# An antibody Fv against a Thorarchaeota MoaD/ThiS family protein

The starting design was an antibody Fv set against the strands, helices and C-terminal tail of a MoaD/ThiS family protein from a Thorarchaeota archaeon.

Target: MRVQVKLYATLREYAAPDNEIGASFEVQLIGNALEDLFKQLGFGMERAKIVMINGGSVVDLSTQLNEDDLVLIFPPVGGGVV

Starting design: VH: QVQLQHSGGGLEQPGGSLRISCAASGFTVSDYYMSWVRQAPGKGLQWVSTISDDGSRTHYADSVRGRFTVSRDTSKNMVYLQMNSLRVEDTALYYCVKEESNDAFWGQGTLVTVSS VL: DIQMTQSPATLSVSPGETVTLSCRASQSIFFMVAWYRHKAGQAPMILVSGANKRASGAPARFSGSGYGTEFTLTITSLQSEDFAVYYCLQLLEFPFTFGQGTKVEVK

Predicted structure:
């Protein structure tokens, strides 16, 4: 399935190589769960404080994704970066 | 206890170079993102640079990109900022910062003065 | 770059008062904001991260709020050590940017 992903701050190192700041990028997801997306992006949930799917916050890795979902992923927020 | 001991600050001329250092104790620098933040006299705080926990990524403020290099020596538990092509505007107190989830720990800073 | 604008620039208050400091982002940063207290001659101290999460060393009188572009820091019952400069910091995107600061001074 196809999903749109936005990665912020330190997580941008896992984005598509040509992805511009503030832009989403497309992922052709193998599988259908949020966990599958994390595996395909190359980082674990420990690097993600908050995940939003179509504007709703999510914490469960088994959450099912749908075609053209917009997935925003934020790192843990400190005084600095994680 | 976490401590960040600064060294290497001093006086330089415009166009000169200087390396400032941050010695960490109480934690391993390769487990954390580390940042440099500066404050010019009479001004606010400005983020300068960040190095990732595995050292593979570095980030810079536009005003220092291409002139400053953040690095580390994990065997000595040290973080460095190499400052080349110094400008008067680089005059500031430079802080080393240990970054954590929901927290940050700052050293006391080292003064860099750039003047002719 | 994301600009952070703080208000007021200076706040003159008495010990024991409750104050609210404001920070506005030039675009949505969601919750990706931290607050700092900077006392003269000392290192900056983080008070709040993630808009509303008090840092481990921060006194309970500090609380943060906001989402999107508008953020506040509230200090209840001001203590002598709270007369300082306060900064907000956005952590959404590089380059990370501080606000210009709010000076809290004794009346």
């Amino acid at each position: 399935m196809r999903v749109q992903v936005k990665l912020y701050a330190t997580l941008r190192e896992y984005a598509a190589p040509d992805n511009e700041i503030g832009a989403s990028f497309e992922v052709q997801l193998i599988g259908n769960a949020l966990e599958d997306l994390f595996k395909q992006l190359g980082f674990g949930m420990e690097r993600a404080k908050i995940v939003m799917i179509n504007g709703g916050s999510v914490v469960d890795l088994s959450t099912q994704l749908n075609e053209d979902d917009l997935v925003l992923i934020f790192p843990p927020v400190g005084g600095g970066v994680v | 206890q976490v401590q960040l001991q600064h060294s290497g600050g001093g006086l330089e001329q415009p166009g000169g170079s200087l390396r400032i250092s941050c010695a960490a104790s109480g934690f391993t620098v390769s487990d954390y993102y580390m940042s440099w933040v500066r404050q010019a006299p009479g001004k606010g705080l400005q983020w300068v640079s960040t190095i990732s926990d595995d050292g593979s990524r570095t980030h810079y403020a536009d005003s220092v990109r291409g002139r400053f290099t953040v690095s580390r020596d994990t065997s000595k538990n040290m973080v460095y900022l190499q400052m080349n092509s110094l400008r008067v505007e680089d005059t500031a107190l430079y802080y080393c910062v240990k970054e954590e989830s929901n927290d940050a720990f700052w050293g006391q800073g080292t003064l860099v003065t750039v003047s002719s | 770059d994301i600009q952070m604008t703080q208000s007021p620039a200076t706040l003159s208050v008495s010990p024991g008062e409750t104050v609210t400091l404001s920070c506005r982002a030039s675009q949505s940063i969601f919750f990706m904001v931290a607050w700092y207290r900077h006392k003269a001659g000392q290192a900056p101290m983080i008070l709040v991260s993630g808009a509303n999460k008090r840092a481990s060393g921060a006194p309970a009188r500090f609380s943060g709020s906001g989402y999107g572009t508008e953020f506040t820091l509230t200090i209840t019952s001001l203590q002598s050590e709270d007369f300082a400069v306060y900064y907000c910091l956005q952590l959404l995107e590089f380059p990370f940017t501080f606000g210009q600061g709010t000076k809290v001074e004794v009346k």

H: and L: mark the binder's heavy and light chains, each numbered sequentially; unprefixed residues are the target's. The light chain covered a hydrophobic patch on the strands (Y8, I50, L72, F74) and V77 in the tail. The heavy chain met T10, E13, R47 and K49, a more polar surface.

All structures and binding outcomes here were computed, not measured.

## Round 1: H:N102M and L:F31I

H:N102, in CDR-H3, hydrogen-bonded to K49 and, backbone to backbone, to V77. L:F31, in CDR-L1, rested on I50 and F74. Under these changes, predicted affinity went down.

The variant could not be placed reliably on the target. Methionine lacks asparagine's polar amide and isoleucine lacks a flat ring, so either loss may have mattered.

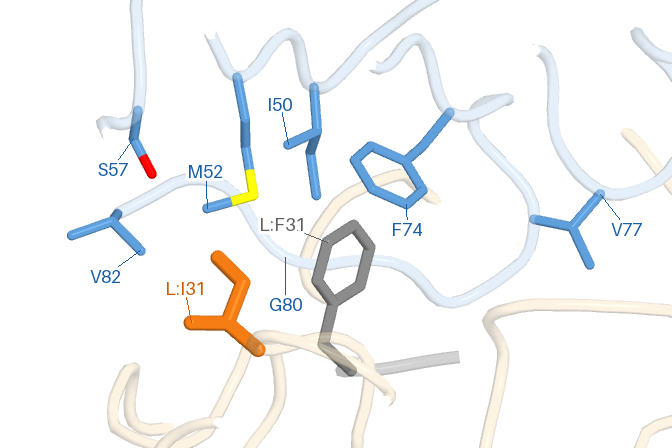
L:F31I, with the old side chain gray, the new one orange and target residues, including I50 and F74, blue. Only one of the repeated predictions is pictured each time, with dashes for its possible hydrogen bonds; a bond that most other predictions lack is treated as absent in the text.

## Round 2: H:E99Y and L:M32A

H:E99, in CDR-H3, grazed G79 and G80, while L:M32, in CDR-L1, lay against F74, P75 and V77. In the prediction, this pair was a regression from the running best.

No dependable pose emerged. Alanine may have left a hollow between strand and tail, though tyrosine's effect could not be separated out.

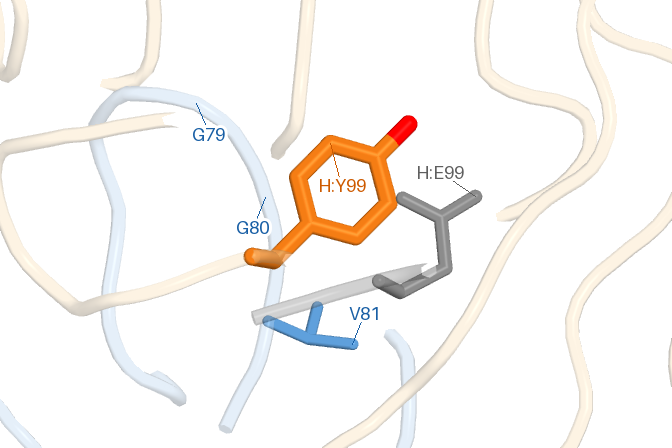
H:E99Y beside target G79, G80 and V81.

## Round 3: L:F31Y and L:E93Q

L:F31 covered I50 and F74, and L:E93, in CDR-L3, leaned on Y8 and I21. All told, the variant was predicted to bind far more weakly.

Its placement was uncertain. Both changes look conservative, but one brought a hydroxyl to a hydrophobic patch and the other removed a charge.

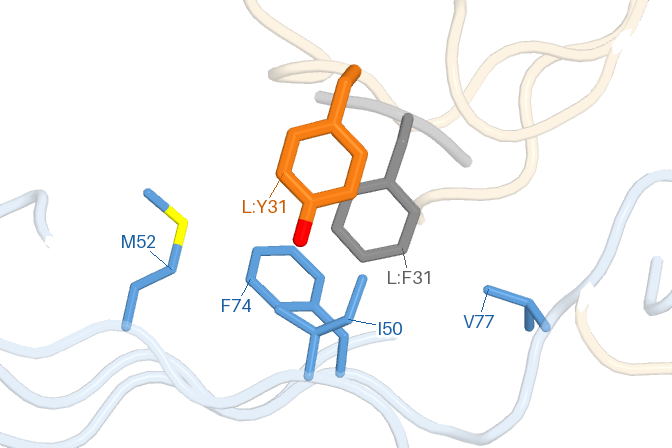
L:F31Y near target I50, M52 and F74.

## Round 4: H:S101D and L:L89D

H:S101, in CDR-H3, only brushed P76, V77 and V82. L:L89, in CDR-L3, had no lasting target contact. What the pair did was boost predicted binding, and both changes were carried forward.

H:D101 formed a salt bridge with K49, packed against K49 and P76, and hydrogen-bonded to the V77 backbone. L:D89 still made no lasting contact. The H:N102 bond to K49 was lost, as was packing of L:M32 on F74 and L:S49 on V77. Pairing an acid with the lysine probably outweighed these losses, although neither change was tested alone.

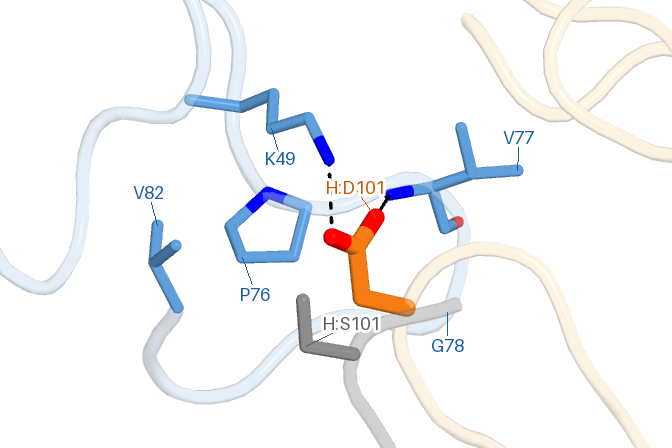
H:S101D with target K49, P76 and V77.

## Round 5: H:Y33S and L:M32T

H:Y33, in CDR-H1, spanned T10, G79 and G80, and L:M32 touched P75 and V77. With these changes, computed affinity fell sharply.

No trustworthy complex resulted. Both replacements are small and polar, and may have left the tail with little to rest on.

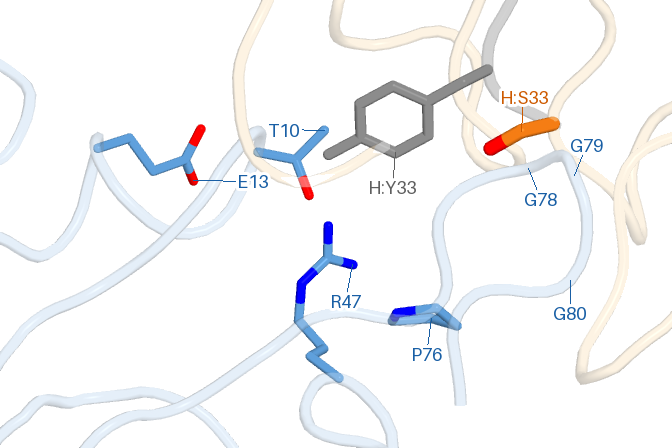
H:Y33S near target T10, G79 and G80.

## Round 6: L:L91Y

L:L91, in CDR-L3, sat against V77. This single change was a large predicted regression from the running best.

The binding geometry was unresolved, but the loss belonged to this position alone. Tyrosine was probably too bulky or too polar for the space beside the valine.

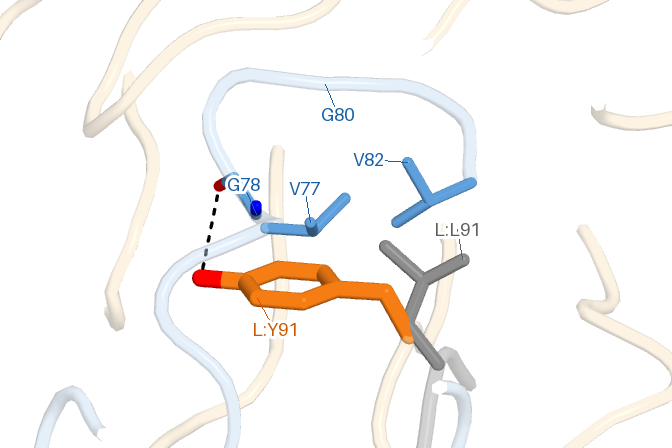
L:L91Y beside target V77 and G78.

## Round 7: H:D101E and L:E93M

H:D101 held K49, P76 and the V77 backbone, while L:E93 touched Y8 and I21. Overall, the variant was expected to bind much more weakly.

It had no convincing pose. Glutamate keeps the charge but reaches farther, perhaps misaligning the polar contacts; removing the acid at L:93 could equally have been responsible.

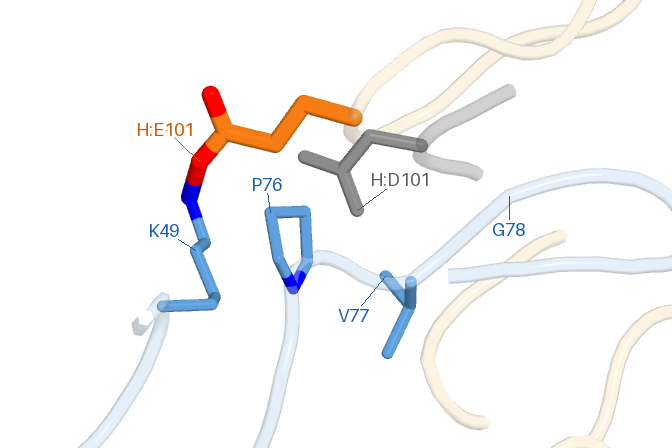
H:D101E with target K49, P76 and V77.

## Round 8: H:D54G and L:L92Y

H:D54, in CDR-H2, had no persistent target contact. L:L92, in CDR-L3, nestled against Y8 and F74 and shared a backbone hydrogen bond with A9. Together the changes greatly reduced predicted binding.

The Fv's position was left in doubt. Tyrosine may have crowded the target's aromatic rings, or glycine may have loosened CDR-H2.

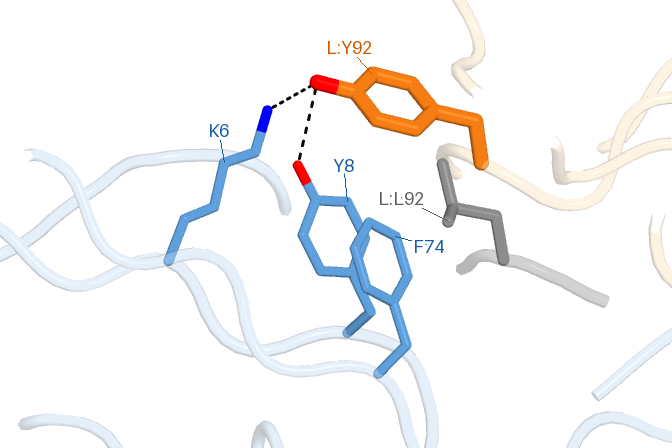
L:L92Y near target Y8 and F74.

## Round 9: H:R57K and L:F94L

H:R57, in CDR-H2, lay along E13 and hydrogen-bonded to its backbone. L:F94, in CDR-L3, covered A9 and T10. Under this pair, modelled affinity dropped steeply.

No reliable arrangement was found. Lysine offers fewer hydrogen-bond donors than arginine, and leucine less surface than phenylalanine; either could have weakened the hold on this helix.

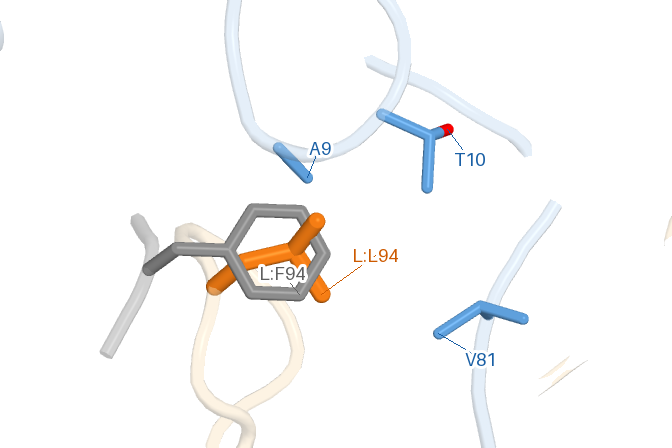
L:F94L beside target A9 and T10.

## Round 10: H:D53R and L:E93I

H:D53, in CDR-H2, formed a salt bridge with R47, and L:E93 met Y8 and I21. The prediction put this variant far behind the running best.

Its pose was unsettled. Arginine facing R47 would turn attraction into repulsion, a plausible cause, though L:E93I may have contributed.

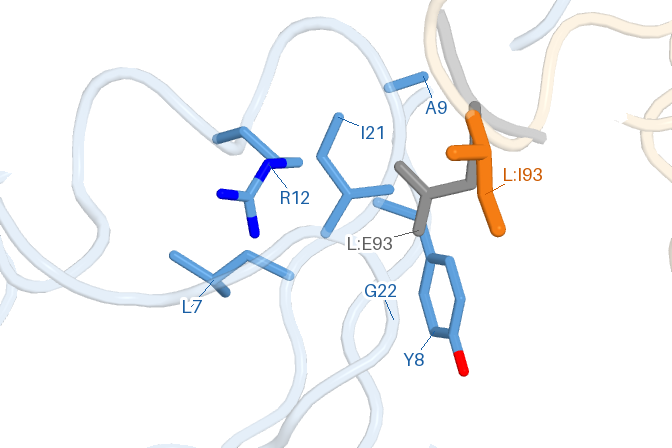
L:E93I near target Y8, R12 and I21.

## Round 11: L:F30L and L:E93I

L:F30, in CDR-L1, packed against L72 and F74, and L:E93 against Y8 and I21. Taken together, the changes gave a variant predicted to bind far more weakly.

Again there was no credible placement. Leucine may have covered the strands less well. Every replacement of L:E93 had also fared badly, but always alongside another change.

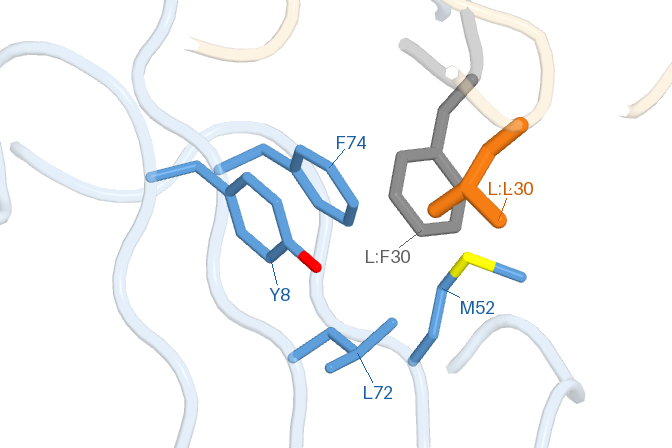
L:F30L with target Y8, L72 and F74.

## Round 12: H:E99Y and L:G50T

H:E99 now rested on G78, and L:G50, in CDR-L2, just reached V77. Their replacement boosted predicted binding, and both changes joined the running best.

H:Y99 lay on G78, while L:T50 lightly touched K49 and V77. H:N102 regained its bond to K49, and L:M32 its contact with F74. H:D101 kept its salt bridge and gained V82, but lost its packing on K49 and P76 and its bond to V77.

A flat ring suits glycine's exposed backbone, though the credit cannot be divided. The result suggested that L:M32A was the liability in round 2, albeit in a different background.

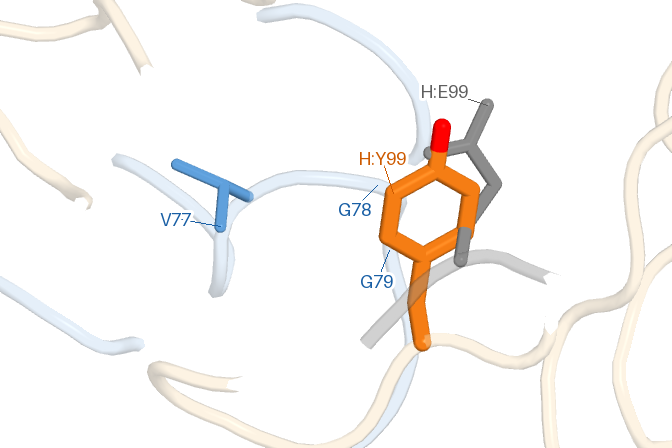
H:E99Y beside target V77, G78 and G79.

## Round 13: H:D53E and H:D101Y

H:D53 paired with R47, while H:D101 paired with K49 and touched V82. With both replaced, predicted affinity went down sharply.

H:E53 kept the R47 salt bridge. H:Y101 packed against K49 and P76 and made backbone-mediated hydrogen bonds with K49 and V77, and L:T50 settled onto K49. These contacts apparently could not replace the charge pair with K49, although the longer acid at H:53 may also have fitted poorly.

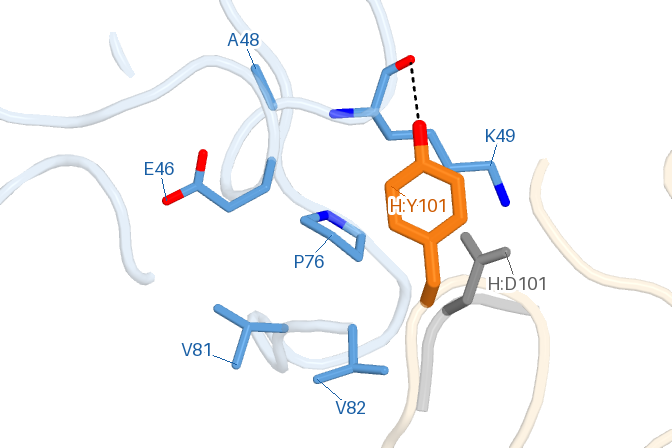
H:D101Y near target K49, P76 and V82.

## Round 14: H:Y33I and H:S56D

H:Y33 covered T10, G79 and G80; H:S56, in CDR-H2, had no stable target contact. The pair was a major regression from the running best in computed binding.

H:I33 reached only G79, and H:D56 found no steady partner. H:R57 gained a salt bridge with E13, while H:D101 lost V82. As in round 5, removing the ring that linked helix and tail was a likely, but not isolated, cause.

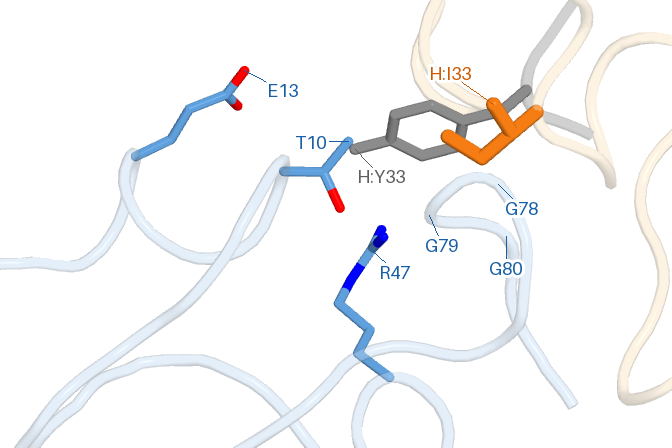
H:Y33I with target T10, G79 and G80.

## Round 15: H:R57H

H:R57 lay against E13. All told, the histidine variant was predicted to bind far more strongly, and it became the running best.

H:H57 still packed against E13. H:Y33 now did too, and H:H59 gained a hydrogen bond to it, while a contact between L:S49 and V77 dropped out. The compact ring probably let its neighbors close around the glutamate, which the long arginine and lysine may have hindered.

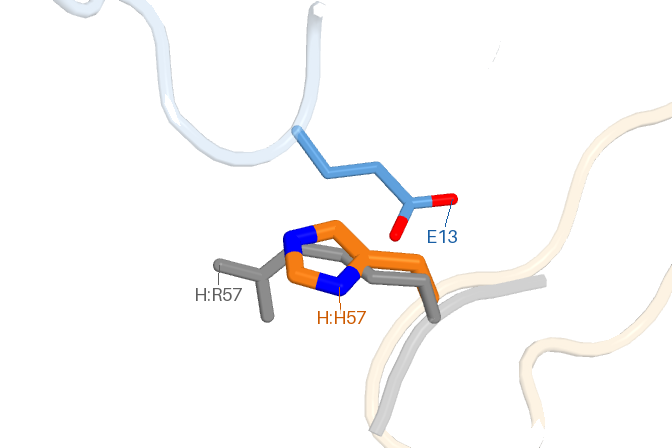
H:R57H beside target E13.

## The best design

The best design carried H:R57H, H:E99Y, H:S101D, L:G50T and L:L89D. Its interface was modelled with confidence, and its predicted binding was far stronger than the starting design's.

Final design: VH: QVQLQHSGGGLEQPGGSLRISCAASGFTVSDYYMSWVRQAPGKGLQWVSTISDDGSHTHYADSVRGRFTVSRDTSKNMVYLQMNSLRVEDTALYYCVKYEDNDAFWGQGTLVTVSS VL: DIQMTQSPATLSVSPGETVTLSCRASQSIFFMVAWYRHKAGQAPMILVSTANKRASGAPARFSGSGYGTEFTLTITSLQSEDFAVYYCDQLLEFPFTFGQGTKVEVK

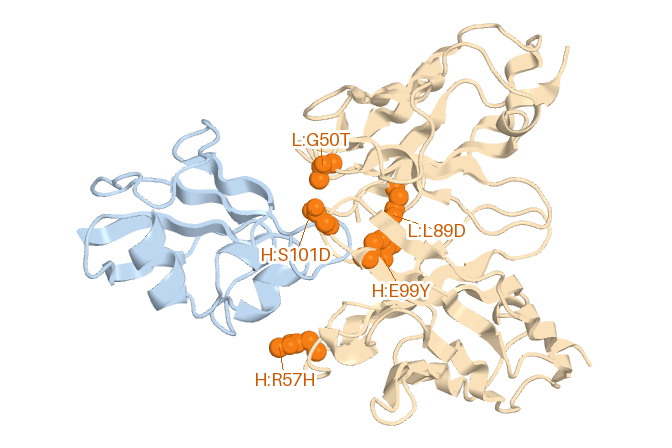
The final complex, with the target pale blue, the binder pale orange and side chains that differ from the start as orange spheres.

## What this target wants

On the strands and V77, the predictions favored the original hydrophobic set: phenylalanine at L:30 and L:31, methionine at L:32, and leucine at L:91 and L:92. L:E93 and L:F94 were best kept beside I21 and T10.

On the polar side, they favored short acids at H:53 and H:101, facing R47 and K49, with H:N102 also bonding to K49. E13 was best surrounded by H:H57, H:H59 and H:Y33. Tyrosines at H:33 and H:99 suited the glycine-rich tail.

The predictions argued against putting tyrosine into the light chain's hydrophobic contacts, shrinking L:M32 or H:Y33, and lengthening or removing the paired acids. Only L:L91Y and H:R57H were tested singly, so the preferences at those positions are the firmest.